Researcher: The target is a four helix bundle protein, with this sequence: MMLQKFFLKDEIFGLVNQMRRCAVSVPSNIAEGCGRQTAKDTINFLHISRGSLYELETQCYLALDQKYIDENNFTIILNQIQISKKLLNGFINYYKKI

The starting minibinder is: QEEEDYEFPKKAFKELYKVVFEIVILIAKIVLEVAGEEGEDGDGEEVIETILEMLEQVKELMKEMMEKAKKGFKKNYKKMKKKLKEKFQ

The predicted pose of the binder on its target:
């Protein structure tokens, strides 16, 4: 019982830390890109941000599969991720026009 | 129209902030459920303090990122207007 709960606890914290890192990385790379001097540099950071958003989406599916979250919470977060995908693509298109 | 162009980055970061905060809250719920099942020996208090510190760190980081992005969007918009003026001289 103690050994099994120890492994489950470590697995939850590992996935949780990865999800937190990816979620923060999305706006962080947009902000970093906004400080760059060329549109090419900015777009590179926006692509990194987009990669983090897809990584976060995958981690949400893993959390559902492992039963760390229920379907209601999963649906809420997934909807926010879809909105963020649209906004991020808007950022990329905005910088392509500059 | 120009004021709306300045408002786009602000709205976008507000929505991304909501996603980050919702995920952090979801993470907090998961950790509290695990601690509640195992933390009769006081682990729950340490977990709660860790979660509160994490939420505060995320909140401060998002404030910094929003200010940086706002300044960058204004700077890039001014560059675009200057390029258009030079093109039509």
């Amino acid at each position: 019982m103690m050994l099994q709960k120890f492994f489950l606890k470590d697995e939850i914290f590992g996935l949780v830390n990865q999800m937190r890192r990816c979620a923060v990385s999305v706006p962080s790379n947009i902000a970093e890109g906004c400080g760059r001097q060329t549109a090419k540099d900015t777009i590179n950071f926006l692509h990194i941000s987009r990669g983090s958003l897809y990584e976060l989406e995958t981690q949400c599916y893993l959390a559902l599969d492992q039963k760390y979250i229920d379907e209601n919470n999963f649906t809420i977060i997934l909807n926010q991720i879809q909105i963020s995908k649209k906004l991020l693509n808007g950022f990329i298109n905005y910088y392509k026009k500059i | 129209q120009e004021e709306e162009d300045y408002e786009f980055p602000k709205k976008a970061f507000k929505e991304l902030y909501k996603v980050v905060f919702e995920i952090v809250i979801l993470i907090a719920k998961i950790v509290l459920e695990v601690a509640g099942e195992e933390g009769e020996d006081g682990d729950g208090e340490e977990v709660i303090e860790t979660i509160l510190e994490m939420l505060e760190q995320v909140k401060e980081l998002m404030k910094e990122m929003m200010e940086k992005a706002k300044k960058g969007f204004k700077k890039n918009y001014k560059k675009m207007k200057k390029k258009l003026k030079e093109k039509f001289q």

Modeller: All structures and binding outcomes here are computed predictions, not assay measurements.

Researcher: The first candidate has I27Y in the binder's first helix and K68H in its second. Does it bind more tightly?

Modeller: Neither Ile27 nor Lys68 has known partners, since the starting design cannot be placed reliably on the target. Predicted binding is weaker, and the candidate cannot be placed either. The start remains the parent sequence.

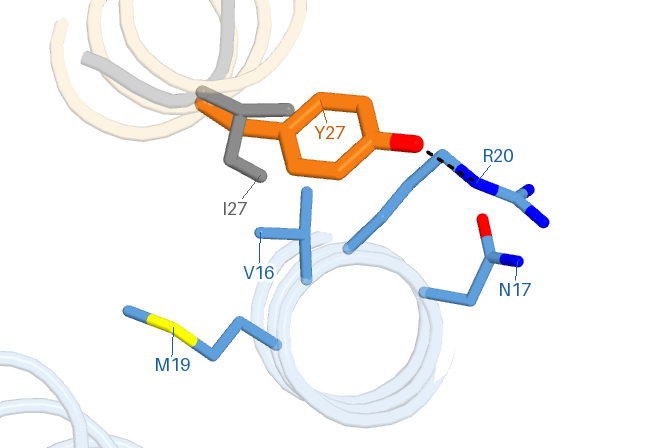
I27Y near target Val16, Met19 and Arg20, with the old side chain gray, the new one orange and target residues blue. The close-ups each come from a single predicted structure, whose polar contacts are dashed; some don't hold up in repeat predictions, and the text doesn't count them.

Researcher: After P9A, at an unplaced first-helix proline, is binding more or less avid?

Modeller: Less avid, the prediction suggests. Alanine usually suits helices better, but no dependable pose emerges.

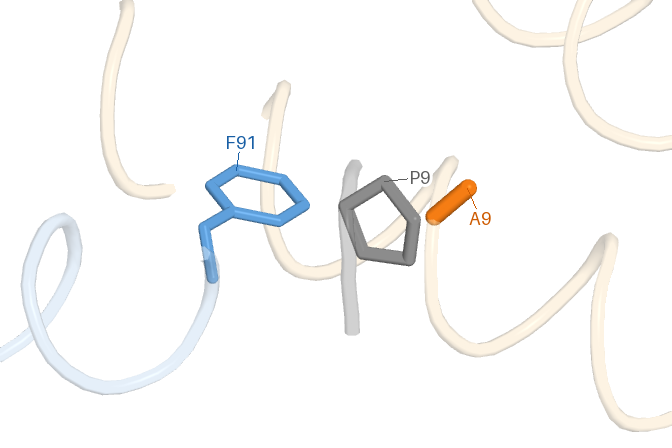
P9A near target Phe91.

Researcher: Do F13K and V34I in the first helix, with G72Q in the second, make association less stable?

Modeller: None has established contacts to lose, but yes, computed stability falls. Placement stays uncertain, so contacts offer no explanation.

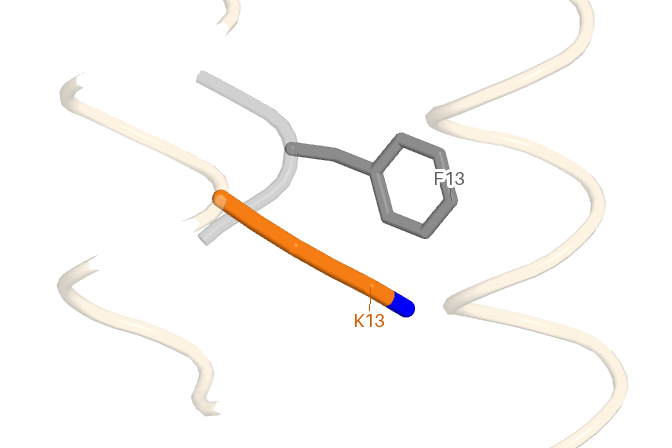
F13K, with no target residue close enough to draw.

Researcher: Does pairing E38I and F73L, one per helix and both without known partners, tighten binding?

Modeller: No, binding is predicted to weaken, still without a defined interface.

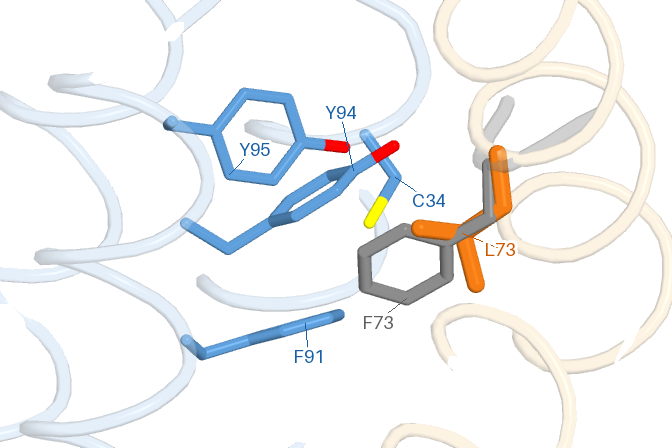
F73L near target Cys34, Phe91, Tyr94 and Tyr95.

Researcher: How does avidity respond to L61F and F73S, at unplaced second-helix positions?

Modeller: It is expected to drop. The docking remains unresolved, and neither edit can be singled out.

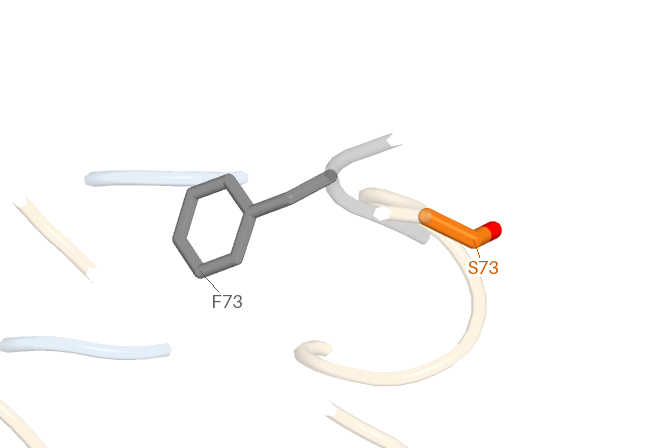
F73S, with no target residue within drawing range.

Researcher: Do F13V and N76V, again one per helix with no known partners, destabilize association?

Modeller: Yes, as modelled. No trustworthy arrangement appears, and the parent sequence is still the start.

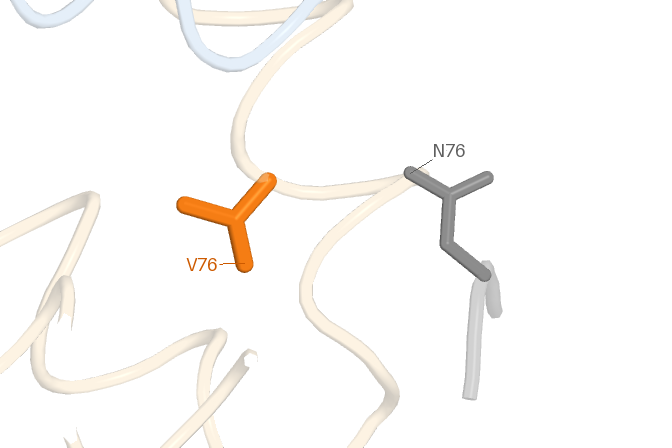
N76V, with no nearby target residue to show.

Researcher: Does combining I27L, E38I and N76H, all at positions lacking defined contacts, give tighter binding?

Modeller: Yes, predicted binding is far tighter, and a clear pose appears. Binder Leu27 rests against target Val16, Met19 and Arg20, and binder Ile38 against target Lys9. Binder His76 meets target Cys34 and Tyr95, hydrogen bonding to Tyr95 and the Arg36 backbone.

The aliphatic residues plausibly cover nonpolar surface, including the carbon stems of lysine and arginine, while histidine offers both a flat ring and polar atoms. No edit earns sole credit, and E38I gave no gain alongside F73L. All three enter the parent sequence.

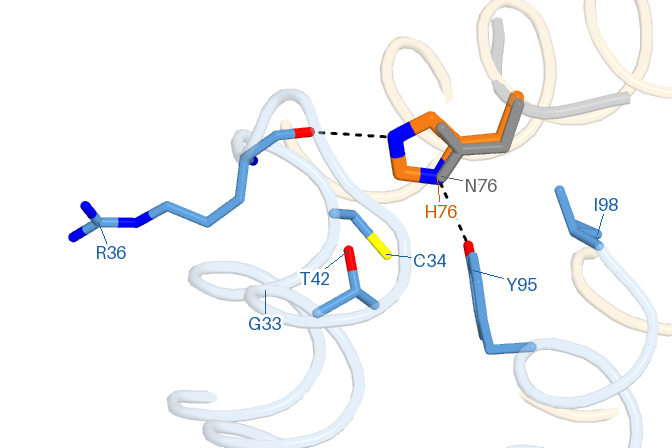
N76H among target Cys34, Arg36, Tyr95 and Ile98.

Researcher: In the first helix, Val20 touches target Ala23 and Pro27, and Glu37 grazes target Lys9. What do V20W and E37Y do to avidity?

Modeller: They lower it, by prediction. Binder Trp20 keeps those partners, adds target Val26, Leu53 and Leu56, and hydrogen bonds to the Ala23 backbone, while binder Tyr37 finds no lasting partner. The pose shifts, pulling binder Phe13 and Leu16 off target Pro27. Tryptophan may gain its contacts by displacing its neighbours.

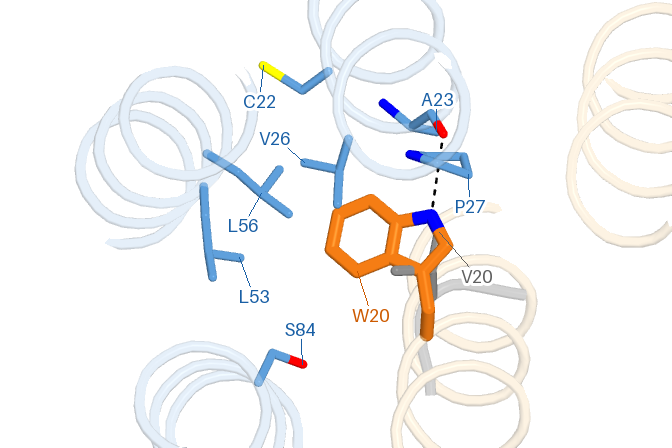
V20W among target Ala23, Val26, Pro27, Leu53 and Leu56.

Researcher: Next come E15Y, V20W and V34Y. Besides Val20's contacts, binder Glu15 touches target Leu87, and binder Val34 touches target Ile12 and Phe13. Is association less stable?

Modeller: Yes, far less in the prediction, and the pose becomes unreliable. Three large aromatics may overcrowd this helix face. Both candidates containing V20W lose ground, though neither isolates it.

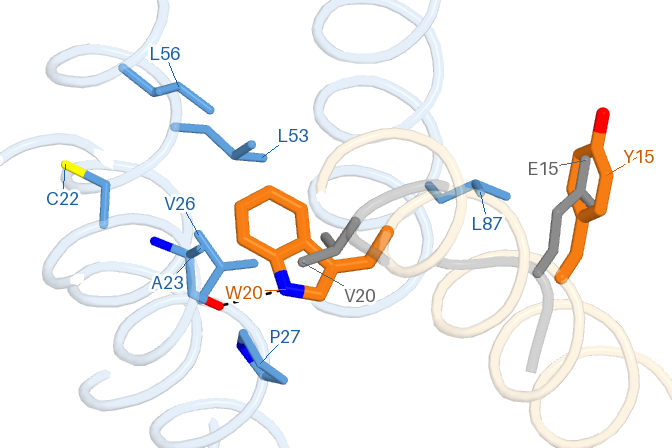
V20W and E15Y near target Ala23, Pro27, Leu56 and Leu87.

Researcher: Binder Phe73 lies against target Cys34 and Phe91, and His76 has its hydrogen bonds to target Arg36 and Tyr95. Do F73L and H76V tighten binding?

Modeller: No, computed binding is far weaker, with no clear docking. Both rings disappear, and valine's side chain cannot hydrogen bond, which may loosen this end.

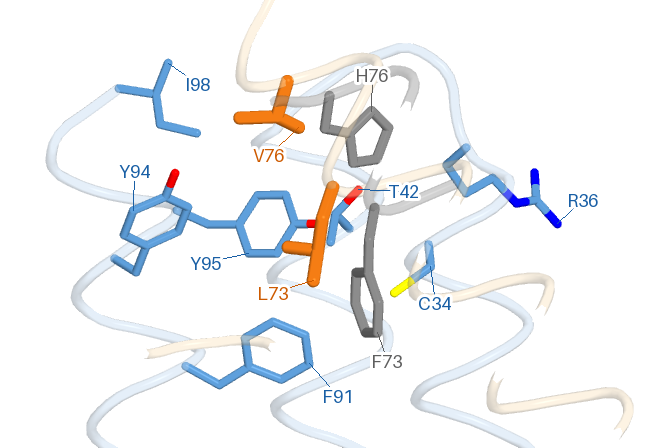
H76V and F73L near target Cys34, Arg36, Phe91 and Tyr95.

Researcher: Ala28, in the binder's first helix, makes no sustained target contact. Is A28L more or less avid?

Modeller: Much less, according to the prediction. Leucine gains no steady partner, and binder Met54 loses target Arg20. The extra bulk may disturb how the binder's helices fit together, but the contacts explain little of so large a drop.

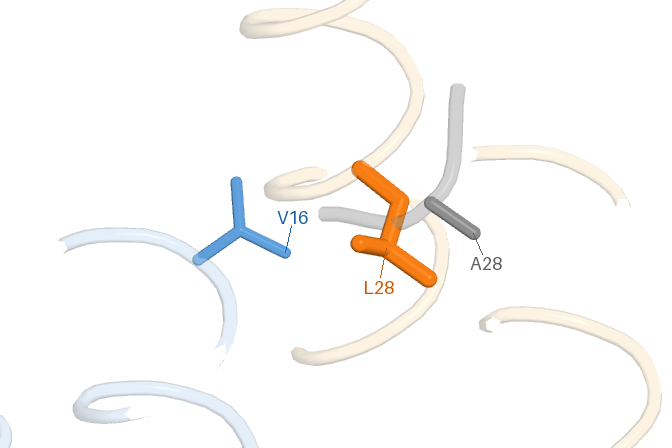
A28L near target Val16.

Researcher: Binder Lys68 touches target Ala31 and forms a salt bridge with target Glu32. Does K68Q destabilize association?

Modeller: Yes, predicted stability falls sharply and the pose is no longer credible. Neutral glutamine cannot form that salt bridge, so positive charge probably matters here in this pose.

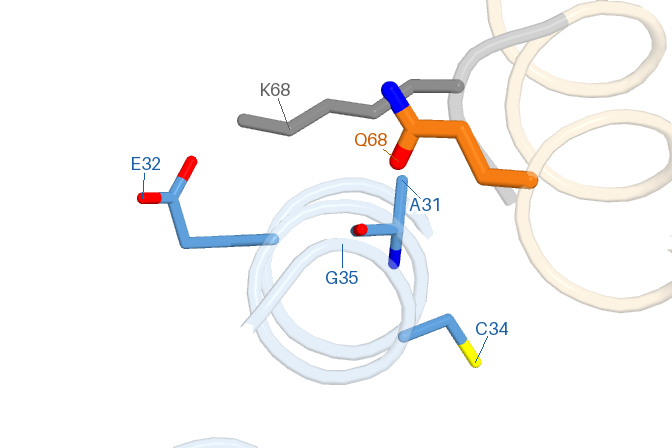
K68Q near target Ala31 and Glu32.

Researcher: First-helix Leu26 contacts target Asn73, Ile76 and Ile77, while binder His76 still bridges target Arg36 and Tyr95. Do L26W and H76F bind more tightly?

Modeller: No, binding is modelled as far weaker, and placement becomes doubtful. Phenylalanine keeps a ring but lacks histidine's nitrogens, though crowding by tryptophan could equally be responsible.

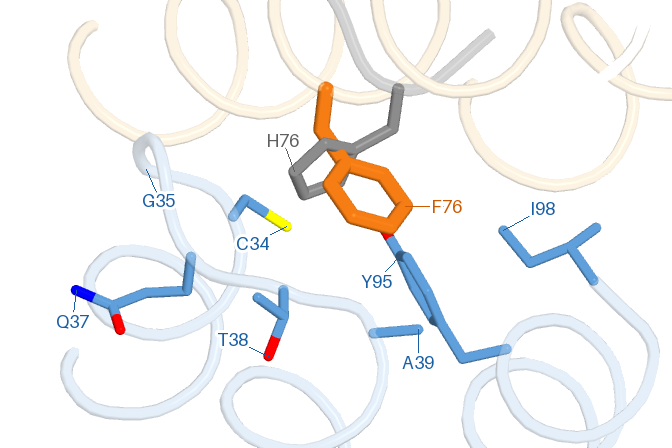
H76F near target Cys34, Gln37, Tyr95 and Ile98.

Researcher: What about avidity with F73M and H76E, replacing the two rings against target Cys34?

Modeller: It is expected to fall steeply, again without a settled pose. Glutamate is polar but cannot mimic histidine's ring or donate its hydrogen bonds. All three His76 replacements fare badly, although each comes with another edit.

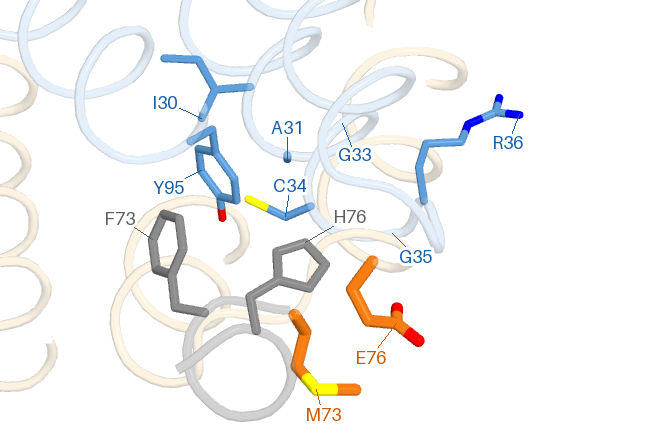
H76E and F73M, laid onto the parent's pose, near target Cys34, Arg36 and Tyr95.

Researcher: First-helix Val24 leans on target Arg20. Does V24F make association less stable?

Modeller: Yes, much less, as computed, and the binder loses its defined position. There is probably too little room for a phenyl ring there.

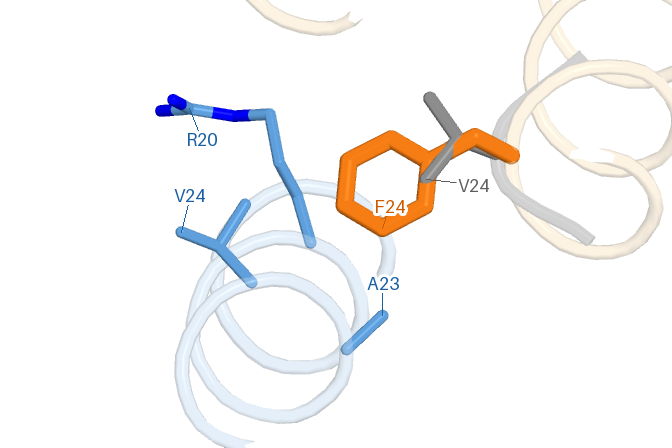
V24F near target Arg20, Ala23 and Val24.

Researcher: First-helix Ala12 touches target Phe91. Does A12I bind more tightly?

Modeller: Yes, tighter binding is predicted. Isoleucine reaches both target Leu87 and Phe91, probably filling hydrophobic space that alanine leaves open. The pose shifts: binder Phe8, Lys11 and Glu15 gain target Phe91, Leu87 and Ile83 respectively, while binder Phe8 and Pro9 leave target Tyr94 and binder Phe13 leaves Phe91. A12I joins the parent sequence.

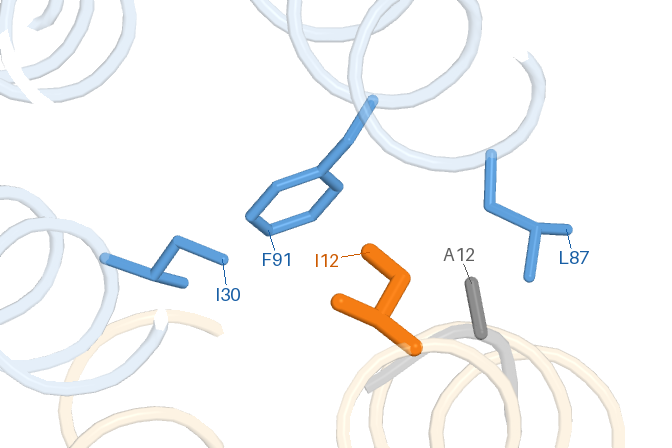
A12I near target Ile30, Leu87 and Phe91.

Researcher: Binder Phe13 now contacts target Pro27 and Ile30, while second-helix Lys75 has no steady partner. After F13L and K75R, is binding more or less avid?

Modeller: More avid, the prediction indicates. Binder Leu13 sits against target Phe91, and Arg75 hydrogen bonds to the backbone of target Cys34 and Arg36. The pose moves again, giving up the new contacts of binder Phe8, Lys11 and Glu15, but bringing binder Pro9 to target Tyr94 and binder Leu16 to target Leu87 and Leu88. Arginine's branched tip suits backbone carbonyls, and leucine may let the helix settle, though their contributions cannot be separated. Both enter the parent sequence.

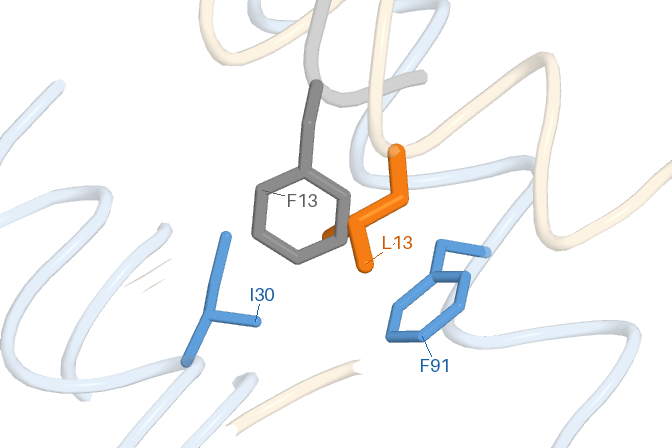
F13L near target Ile30 and Phe91.

Researcher: Binder Tyr17 touches target Pro27 and Ile30 and hydrogen bonds to the Pro27 backbone, while binder Gly72 only brushes target Cys34 and Tyr95. Do Y17M and G72V destabilize association?

Modeller: Yes, greatly, in the prediction. Binder Met17 holds no steady contact, while Val72 meets target Tyr95. Binder Asp43 gains a salt bridge to target Lys9 and binder Val47 reaches target Phe13, but binder Val20, Ile23 and Val24 lose target Ala23, Leu56 and Arg20 respectively. Losing tyrosine's grip, or wedging in valine, may unseat the middle of the interface.

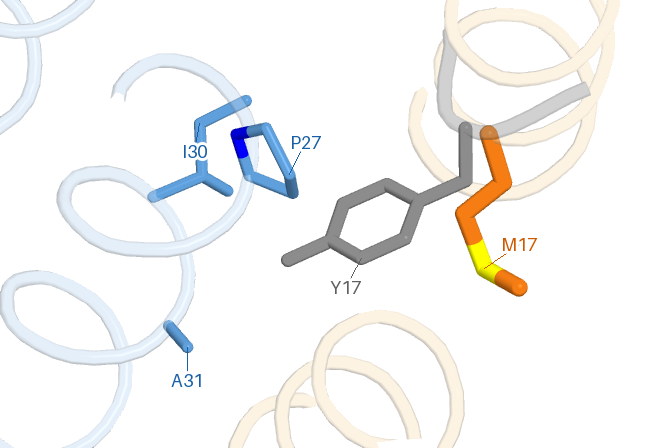
Y17M near target Pro27, Ile30 and Ala31.

Researcher: Which design is best overall?

Modeller: The one carrying A12I, F13L, I27L, E38I, K75R and N76H, predicted to bind far better than the start: QEEEDYEFPKKILKELYKVVFEIVILLAKIVLEVAGEIGEDGDGEEVIETILEMLEQVKELMKEMMEKAKKGFKRHYKKMKKKLKEKFQ

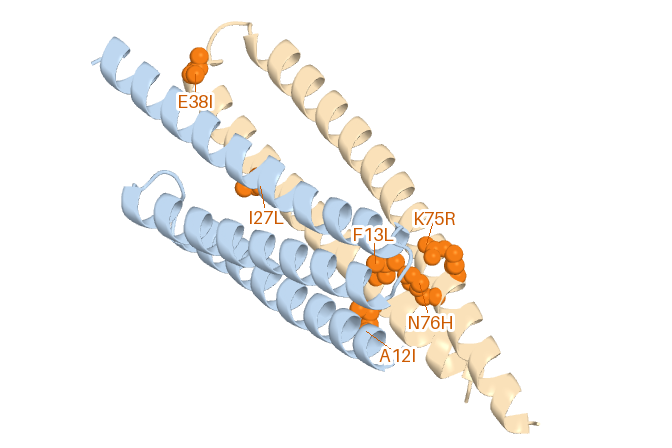
The final complex, with the target pale blue, the binder pale orange and side chains that differ from the start as orange spheres.

Researcher: What does this target want from a binder?

Modeller: The predictions favor a long stripe of mostly aliphatic side chains on the binder's first helix. Ile12, Leu13 and Leu16 cover the target's Leu87 and Phe91 patch. Val20, Ile23, Val24, Leu26 and Leu27 fill the middle, and Val34 and Ile38 meet target Lys9 and Phe13. Binder Tyr17 adds a ring and a hydrogen bond at target Pro27.

On the second helix, they favor hydrogen bonding to the target's backbone around Arg36 through Arg75 and His76, with binder Phe73 and His76 against target Tyr95 and Ile98. Lysine is preferred to glutamine at binder position 68, although its salt bridge is absent from the final pose.

They disfavor phenylalanine at binder position 24 and leucine at 28. Less certainly, because the edits come in combinations, they argue against large aromatics at 20 and 26 and against replacing Tyr17, Phe73 or His76. Added bulk helps at position 12, where there seems to be room, but new contacts alone do not ensure better predicted binding.